The target is an autophagy-related protein from Alveolata.

Target sequence: MAATTSLKESIPFEKRAAEATRILAKYPDRIPVICEKAPTCTLPEIQKKKFLVPSSMLCWEFKGIVLNNIHKVQQTAGGAMSSQEVIYLLADNKATKTGAPLAEIYENHKSDDGFLYMTYTAENTLGAVSSRLPL

Starting nanobody, numbered sequentially along the chain: QVQLVESGGGLVQAGGSLRLSCAASGFTGSIYVMAWYRQAPGKEREWVAAIFDSGGDTRYADSVKGRFTISRDNAKNTVYLQMNSLKPEDTAVYYCNVKAEDEDGIINSYWGQGTQVTVSA

Predicted complex (target, then binder):
């Protein structure tokens, strides 16, 4: 079974860069984030993948937004709602600091096209950090 | 139009308790996070506590864990902060904050005007 192709892989750089440039010109106080499911993750794929968030938003706040979108997909599909799920947000395949503002994550991990790319997963990919990250 | 109205601040002796309320209205999109922040004189605003709309999960700054409790009345769209065992270092203006989508799907951060909490020795 073929893995779902990410937006970064499926859309040419120049199109992504043009979109980010337009967004940042119109919304200079926001962070343009693309957040997708990790390829091996069994969590639902969220419908909303592009987020425009305040630069002061903390990473754990954004994690809550992603979790809300996961729950929306679960409820729309008519399935039983999962208990309190723990998810991890990754940038550059590393868990993000939950207390860091997204502006800091953006400064350190933004793509050359101007977007911040993140993934969500049920598994922490950091080695010794196997305990759940707090919300 | 979005409105956040805080109440419940005041003067209290150390060891005392206060309960803050924030009534939220006028939101057209999903509300994701409701939170309390505080700003002491001469200091930067700092996060205190948050409650998530999905699942009702809560999160606290280390300085207030075990003393403060955030809660929400979903029917009234009101968030509360129960503050117990208050200390002089808790003296600050306390601000309600909500992160929510607007009608265009853009996530915004909304702030109340703040309510003063003063804890005397």
């Amino acid at each position: 079974m073929a893995a779902t192709t990410s937006l970064k892989e499926s859309i040419p750089f120049e199109k992504r860069a043009a979109e980010a440039t337009r967004i940042l010109a119109k919304y200079p106080d926001r962070i343009p984030v693309i957040c997708e499911k990790a390829p091996t993750c069994t969590l639902p794929e969220i419908q909303k993948k592009k987020f425009l968030v305040p630069s002061s938003m903390l990473c754990w706040e954004f994690k809550g937004i992603v979790l809300n979108n996961i729950h929306k997909v679960q409820q729309t599909a008519g399935g039983a709602m999962s208990s309190q799920e723990v998810i991890y947000l990754l940038a550059d395949n590393k868990a993000t600091k939950t207390g860091a503002p997204l502006a800091e994550i953006y400064e350190n991990h933004k793509s050359d096209d101007g977007f911040l790319y993140m993934t969500y997963t049920a598994e922490n990919t950091l080695g010794a950090v196997s305990s759940r990250l707090p919300l | 139009q979005v409105q956040l109205v805080e109440s419940g601040g005041g003067l209290v002796q150390a060891g005392g308790s206060l309960r803050l309320s924030c009534a939220a209205s006028g939101f057209t999109g999903s509300i994701y996070v409701m939170a309390w922040y505080r700003q002491a004189p001469g200091k930067e605003r700092e996060w205190v506590a948050a409650i998530f709309d999905s699942g009702g999960d809560t999160r606290y700054a280390d300085s207030v864990k075990g003393r403060f409790t955030i809660s929400r009345d979903n029917a009234k769209n009101t968030v509360y902060l129960q503050m117990n065992s208050l200390k002089p270092e808790d003296t600050a203006v306390y601000y309600c904050n909500v992160k929510a989508e607007d009608e265009d799907g853009i996530i915004n951060s909304y702030w109340g005007q703040g309510t003063q909490v003063t804890v005397s020795a």

Every structure and binding outcome described here was predicted by computation, not measured.

The first trial changed the nanobody's serine 30 to glycine, serine 54 to glycine and asparagine 108 to aspartate. Our model estimated that these mutations greatly diminished binding. Ser30 in CDR1 had hydrogen-bonded to the target's Lys72, while Ser54 in CDR2 had touched its Asn68 and His71. The glycines gave up nearly all of this, which may have outweighed the new salt bridge from Asp108 to target Arg30. The starting design remained the running best.

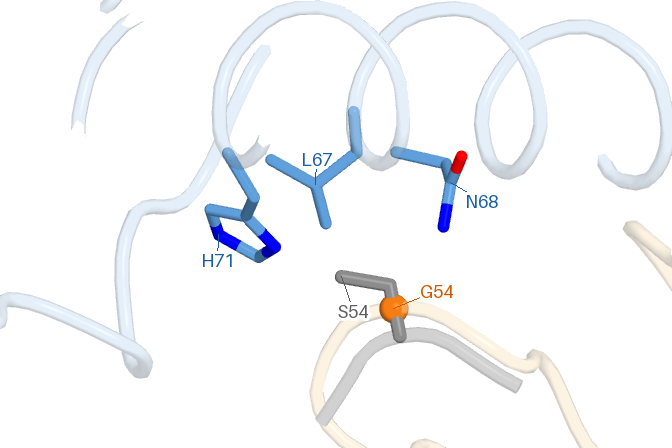
Serine 54 to glycine near target Leu67, Asn68 and His71, with the old side chain gray, the new one orange and target residues blue. Each close-up shows one of several predicted models, with close polar atoms joined by dashes; only those that persist from model to model count as bonds in the text.

The second trial changed aspartate 53 to serine and threonine 58 to alanine, both in CDR2. With these in place, predicted binding was stronger than for the running best. Neither new residue held a steady contact, so the gain had no direct explanation, although the neighboring Phe52 now reached target Leu67. Both mutations were carried forward.

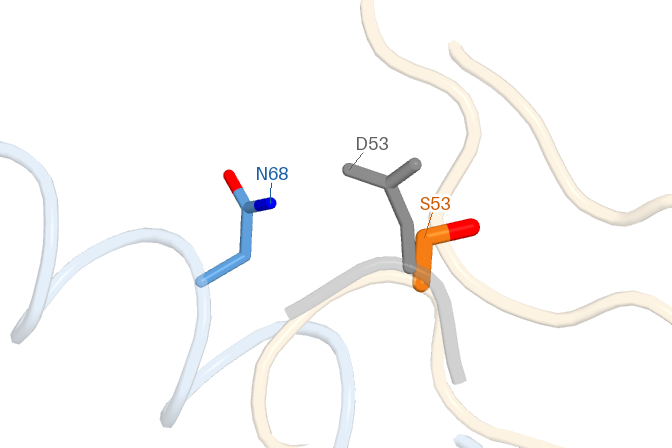
Aspartate 53 to serine, with target Asn68.

Next came serine 54 to valine alone. Compared with the running best, this variant was predicted to bind tighter. Valine lost the hydrogen bond to target His71 but rested against both that ring and Asn68, suggesting that a small nonpolar surface served better here than a hydroxyl. The binder's Asp57 also gained a hydrogen bond to target Trp60. Val54 was kept.

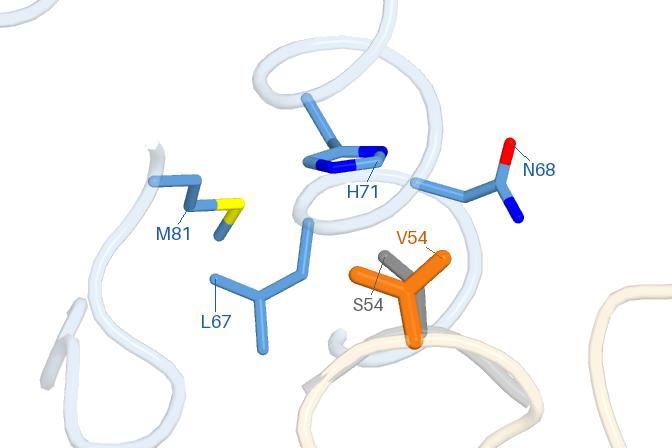
Serine 54 to valine beside target Leu67, Asn68, His71 and Met81.

The fourth trial combined phenylalanine 52 to tyrosine, aspartate 57 to serine and lysine 99 to proline. In silico, the combination raised affinity for the target. Tyr52 still lay against the target's helix at Trp60, Gly64 and Leu67, and added hydrogen bonds to the backbone of Trp60 and Gly64. Glycine leaves a helix backbone exposed, which plausibly suited a flat ring with a hydroxyl.

Ser57 largely let go of target Trp60. Pro99 in CDR3 gave up a salt bridge to target Glu61 and sat against Met57 and Ile65. The binder shifted, its framework Tyr37 now hydrogen-bonding to Glu61 and its Ser30 releasing target Lys72. No single mutation could be credited, and all three entered the running best.

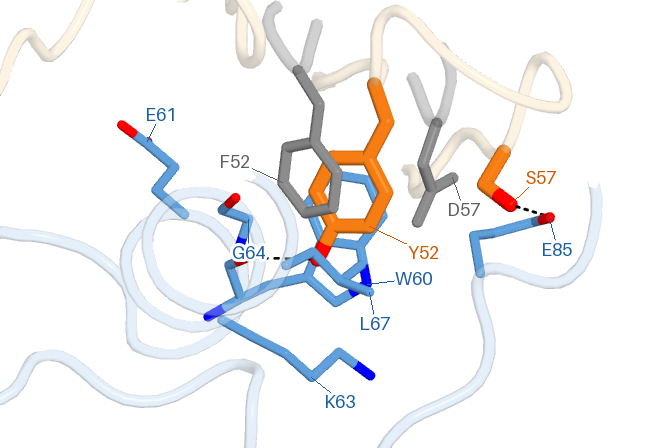
Phenylalanine 52 to tyrosine and aspartate 57 to serine, with target Trp60, Gly64 and Leu67.

The fifth trial changed tyrosine 52 to leucine, valine 54 to lysine and isoleucine 106 to threonine. Our model estimated that binding fell sharply. Leu52 touched only Trp60 on the target and made no hydrogen bonds, Lys54 merely grazed His71, and Thr106 lost Tyr27. Any of these losses could have contributed, and the mutations were dropped.

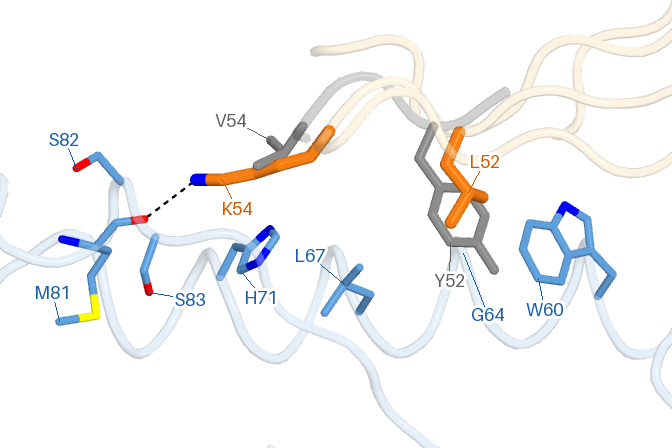
Tyrosine 52 to leucine and valine 54 to lysine, with target Trp60, Gly64, Leu67 and His71.

With tyrosine 52 changed to arginine and asparagine 108 to isoleucine, predicted binding was far weaker than for the running best. Arg52 kept the bond to the backbone of target Trp60, but lost Gly64 and Leu67 and brought its positive charge close to Lys63, where repulsion was likely. Ile108 could not hydrogen-bond to target Arg30. Neither was kept.

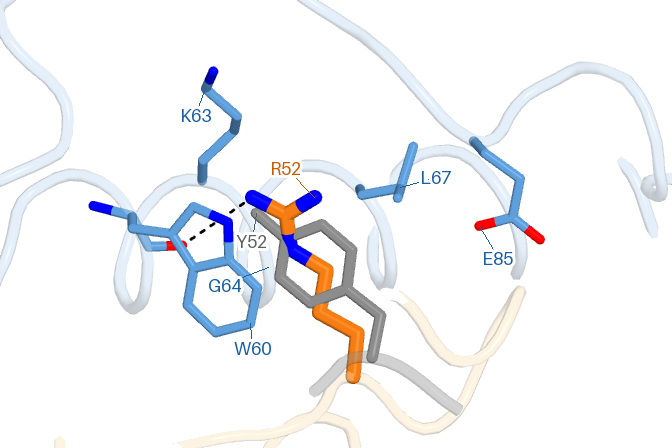
Tyrosine 52 to arginine near target Trp60, Lys63, Gly64 and Leu67.

The seventh trial combined tyrosine 52 to leucine, serine 57 to arginine and aspartate 104 to proline. This variant was predicted to bind much more weakly than the running best. Leu52 again held only target Trp60, and Arg57 made just glancing contacts. Pro104 settled against target Lys48, but the binder's Glu101 lost its salt bridge to that lysine. The variant was set aside.

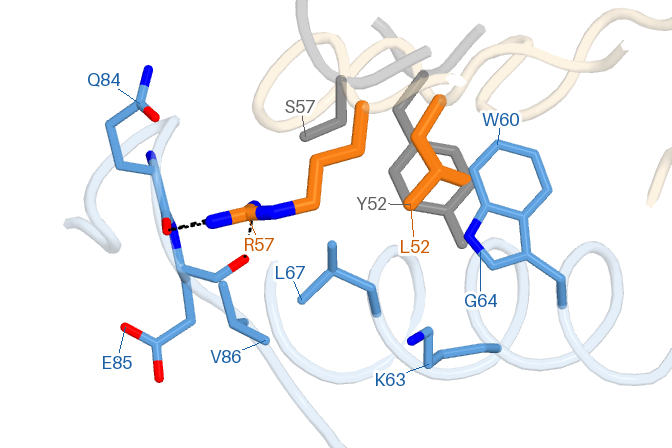
Tyrosine 52 to leucine and serine 57 to arginine, with target Trp60, Gly64, Leu67 and Glu85.

The eighth trial changed valine 54 to asparagine, serine 57 to glutamate and glutamate 103 to tyrosine. In silico, affinity was essentially unaltered. Asn54 exchanged target His71 for Ser83, Glu57 leaned on Trp60, and Tyr103 stayed only loosely near Lys48. These positions appeared to allow some variation, though opposing effects could have canceled. The running best stood.

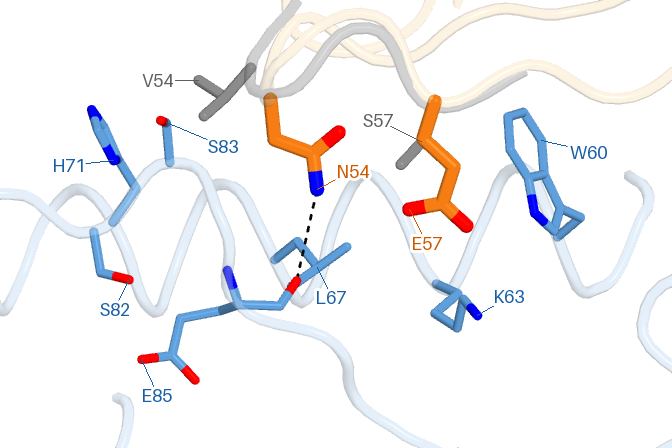
Valine 54 to asparagine and serine 57 to glutamate, with target Trp60, His71 and Ser83.

The ninth trial paired valine 33 to isoleucine with tyrosine 52 to leucine. Our model estimated that the pair greatly diminished binding, and it was discarded. Ile33 kept target Glu61 but lost Gly64, and Leu52 once more lost Gly64, Leu67 and the backbone hydrogen bonds. Every variant lacking Tyr52 since its introduction had fared badly, pointing to its importance, although it was never replaced alone.

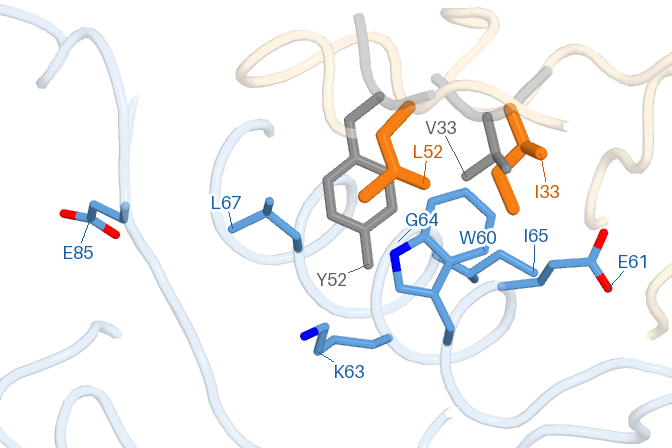
Tyrosine 52 to leucine and valine 33 to isoleucine, with target Trp60, Glu61, Gly64 and Leu67.

With only isoleucine 107 changed to leucine, predicted binding was much weaker than for the running best. This CDR3 residue had filled a hydrophobic pocket formed by target Phe51, Val53, Pro54, Met57, Phe62 and Ile65. Leucine retained the backbone hydrogen bonds to target Arg30 and Leu52 but lost Phe51 and Met57, and the binder's Tyr52 lost its bond to Gly64. As the two side chains differ only in branching, the pocket seemed to select for shape. Ile107 stayed.

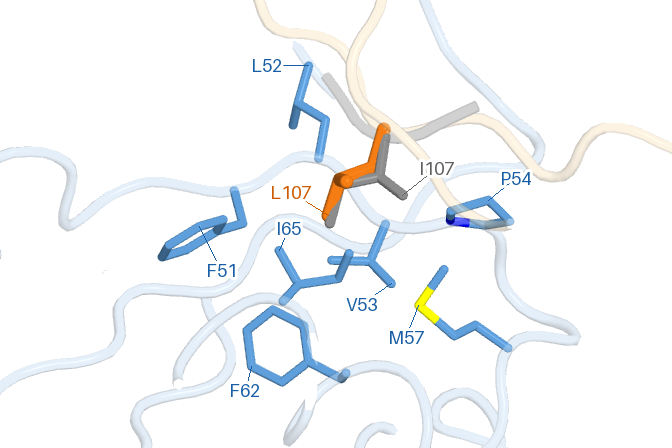
Isoleucine 107 to leucine among target Phe51, Val53, Pro54, Met57, Phe62 and Ile65.

The eleventh trial changed serine 57 to arginine and glutamate 101 to arginine. Against the running best, the variant was predicted to bind far more weakly. Glu101 had formed a salt bridge with target Lys48 and a hydrogen bond with Asn69. Arg101 bonded instead to the backbone of Lys48 and Lys50, placing a positive charge in a lysine-rich stretch that probably favored an acid. Arg57 hardly engaged the target, and neither mutation was retained.

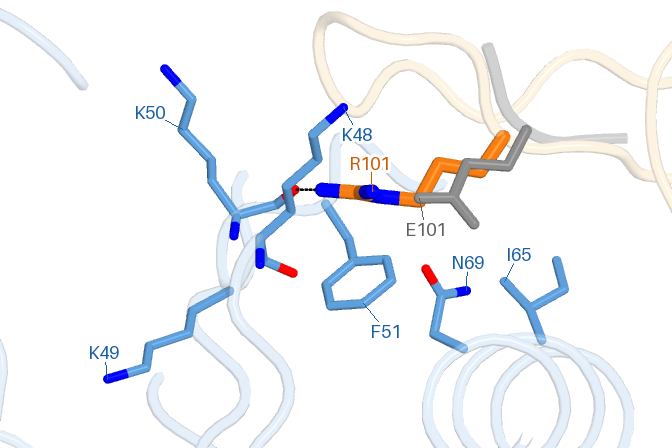
Glutamate 101 to arginine beside target Lys48, Lys50, Phe51 and Asn69.

Tyrosine 32 to arginine followed, in CDR1. In silico, it lowered affinity substantially. The tyrosine had covered Gly64, Leu67, Asn68 and His71 along the target's helix. Arginine hydrogen-bonded to His71 but lost Asn68, and the binder's Val33 slipped off target Glu61 and Gly64. A broad ring apparently seated this loop better than a flexible chain, so Tyr32 remained.

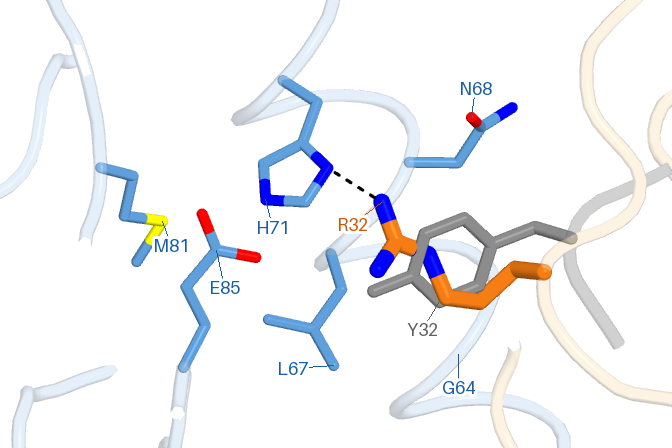
Tyrosine 32 to arginine, with target Gly64, Leu67, Asn68 and His71.

The thirteenth trial changed glycine 55 to leucine. Our model estimated a large loss of binding. Leucine gained contact with target Glu85, but the binder's Val33 lost Glu61 and its Tyr52 lost the bond to Gly64. The CDR2 turn may have needed glycine's small size or backbone freedom, and Gly55 was kept.

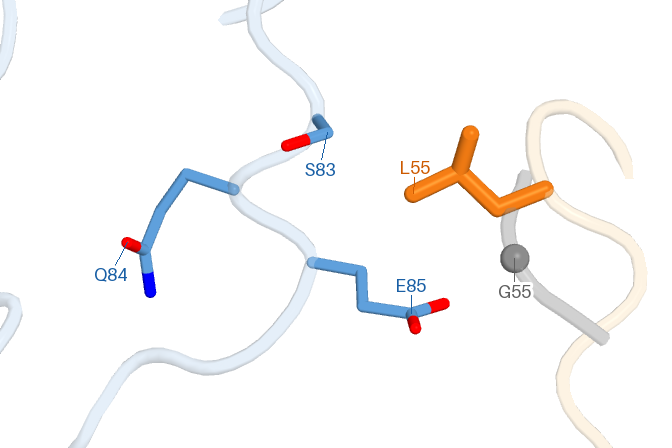
Glycine 55 to leucine near target Ser83, Gln84 and Glu85.

With arginine 59 changed to asparagine, asparagine 108 to histidine and serine 109 to methionine, predicted binding was about the same as for the running best. Asn59 kept target Trp60 but lost Thr98, and His108 lost the hydrogen bond to Arg30. Met109 added nonpolar contact with target Pro54 and Met57, so either this compensated or the lost bonds mattered little. The running best was unchanged.

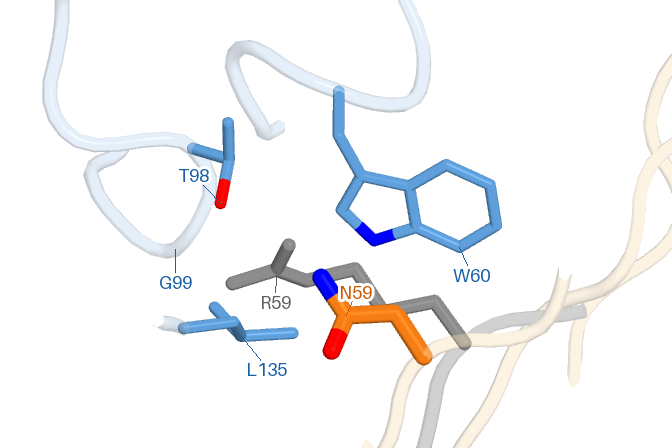
Arginine 59 to asparagine, with target Trp60 and Thr98.

The fifteenth trial combined valine 54 to methionine, glutamate 101 to tyrosine and isoleucine 106 to leucine. The variant was predicted to bind much less tightly than the running best. Met54 moved from target His71 to Glu85, Tyr101 lost Phe51 and the Lys48 salt bridge, and Leu106 lost Tyr27 and loosened from Leu52. This again hinted at the value of an acid at position 101, without isolating it. None was adopted.

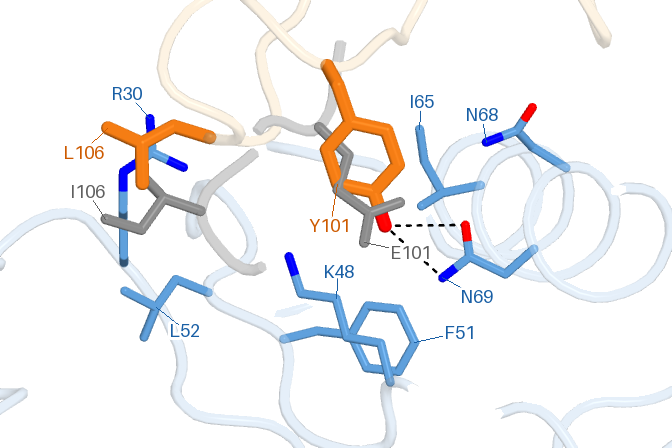
Glutamate 101 to tyrosine and isoleucine 106 to leucine, with target Lys48, Phe51, Leu52 and Asn69.

The sixteenth trial changed glycine 105 to leucine. In silico, this lowered affinity markedly. Leu105 kept the backbone pairing with target Leu52 and added contact with Lys50, but the binder's Glu101 lost Phe51 and its Asp102 lost a backbone hydrogen bond to Lys48. The added bulk may have distorted CDR3, and the mutation was dropped.

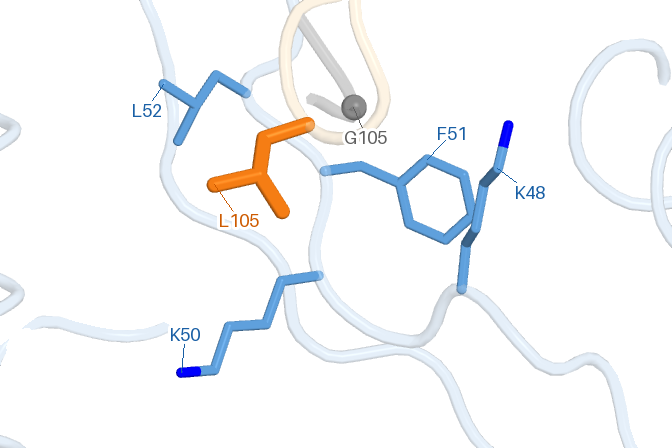
Glycine 105 to leucine, with target Lys48, Lys50, Phe51 and Leu52.

The best design overall came from the fourth trial and was predicted to bind far better than the start, with a confidently modelled interface. It carried Tyr52, Ser53, Val54, Ser57, Ala58 and Pro99.

Final sequence: QVQLVESGGGLVQAGGSLRLSCAASGFTGSIYVMAWYRQAPGKEREWVAAIYSVGGSARYADSVKGRFTISRDNAKNTVYLQMNSLKPEDTAVYYCNVPAEDEDGIINSYWGQGTQVTVSA

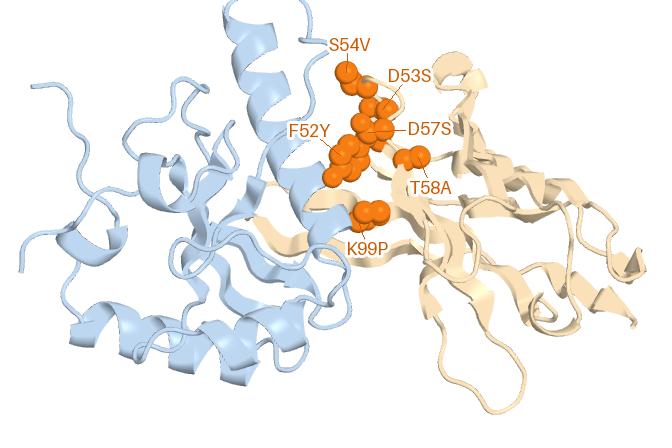
The final complex, with the target pale blue, the binder pale orange and side chains that differ from the start as orange spheres.

For this target, the predictions favored a binder that gripped two neighboring surfaces. On the helix from Trp60 to His71, they favored aromatic rings at binder positions 32 and 52, with tyrosine at 52 bonding to the exposed backbone, and a compact valine at 54. Along the target's strand around Leu52, they favored CDR3 backbone pairing, with isoleucine at 107 filling the hydrophobic pocket and, less certainly, Ile106 against target Tyr27 and Glu101 facing target Lys48.

Binder positions 57, 59, 103, 108 and 109 appeared more forgiving. The predictions argued against bulky replacements for Gly55 and Gly105, leucine at 107, loss of either aromatic ring, and probably positive charges near target Lys48 or Lys63. A new contact was rarely worth disturbing the ones already holding the binder in place.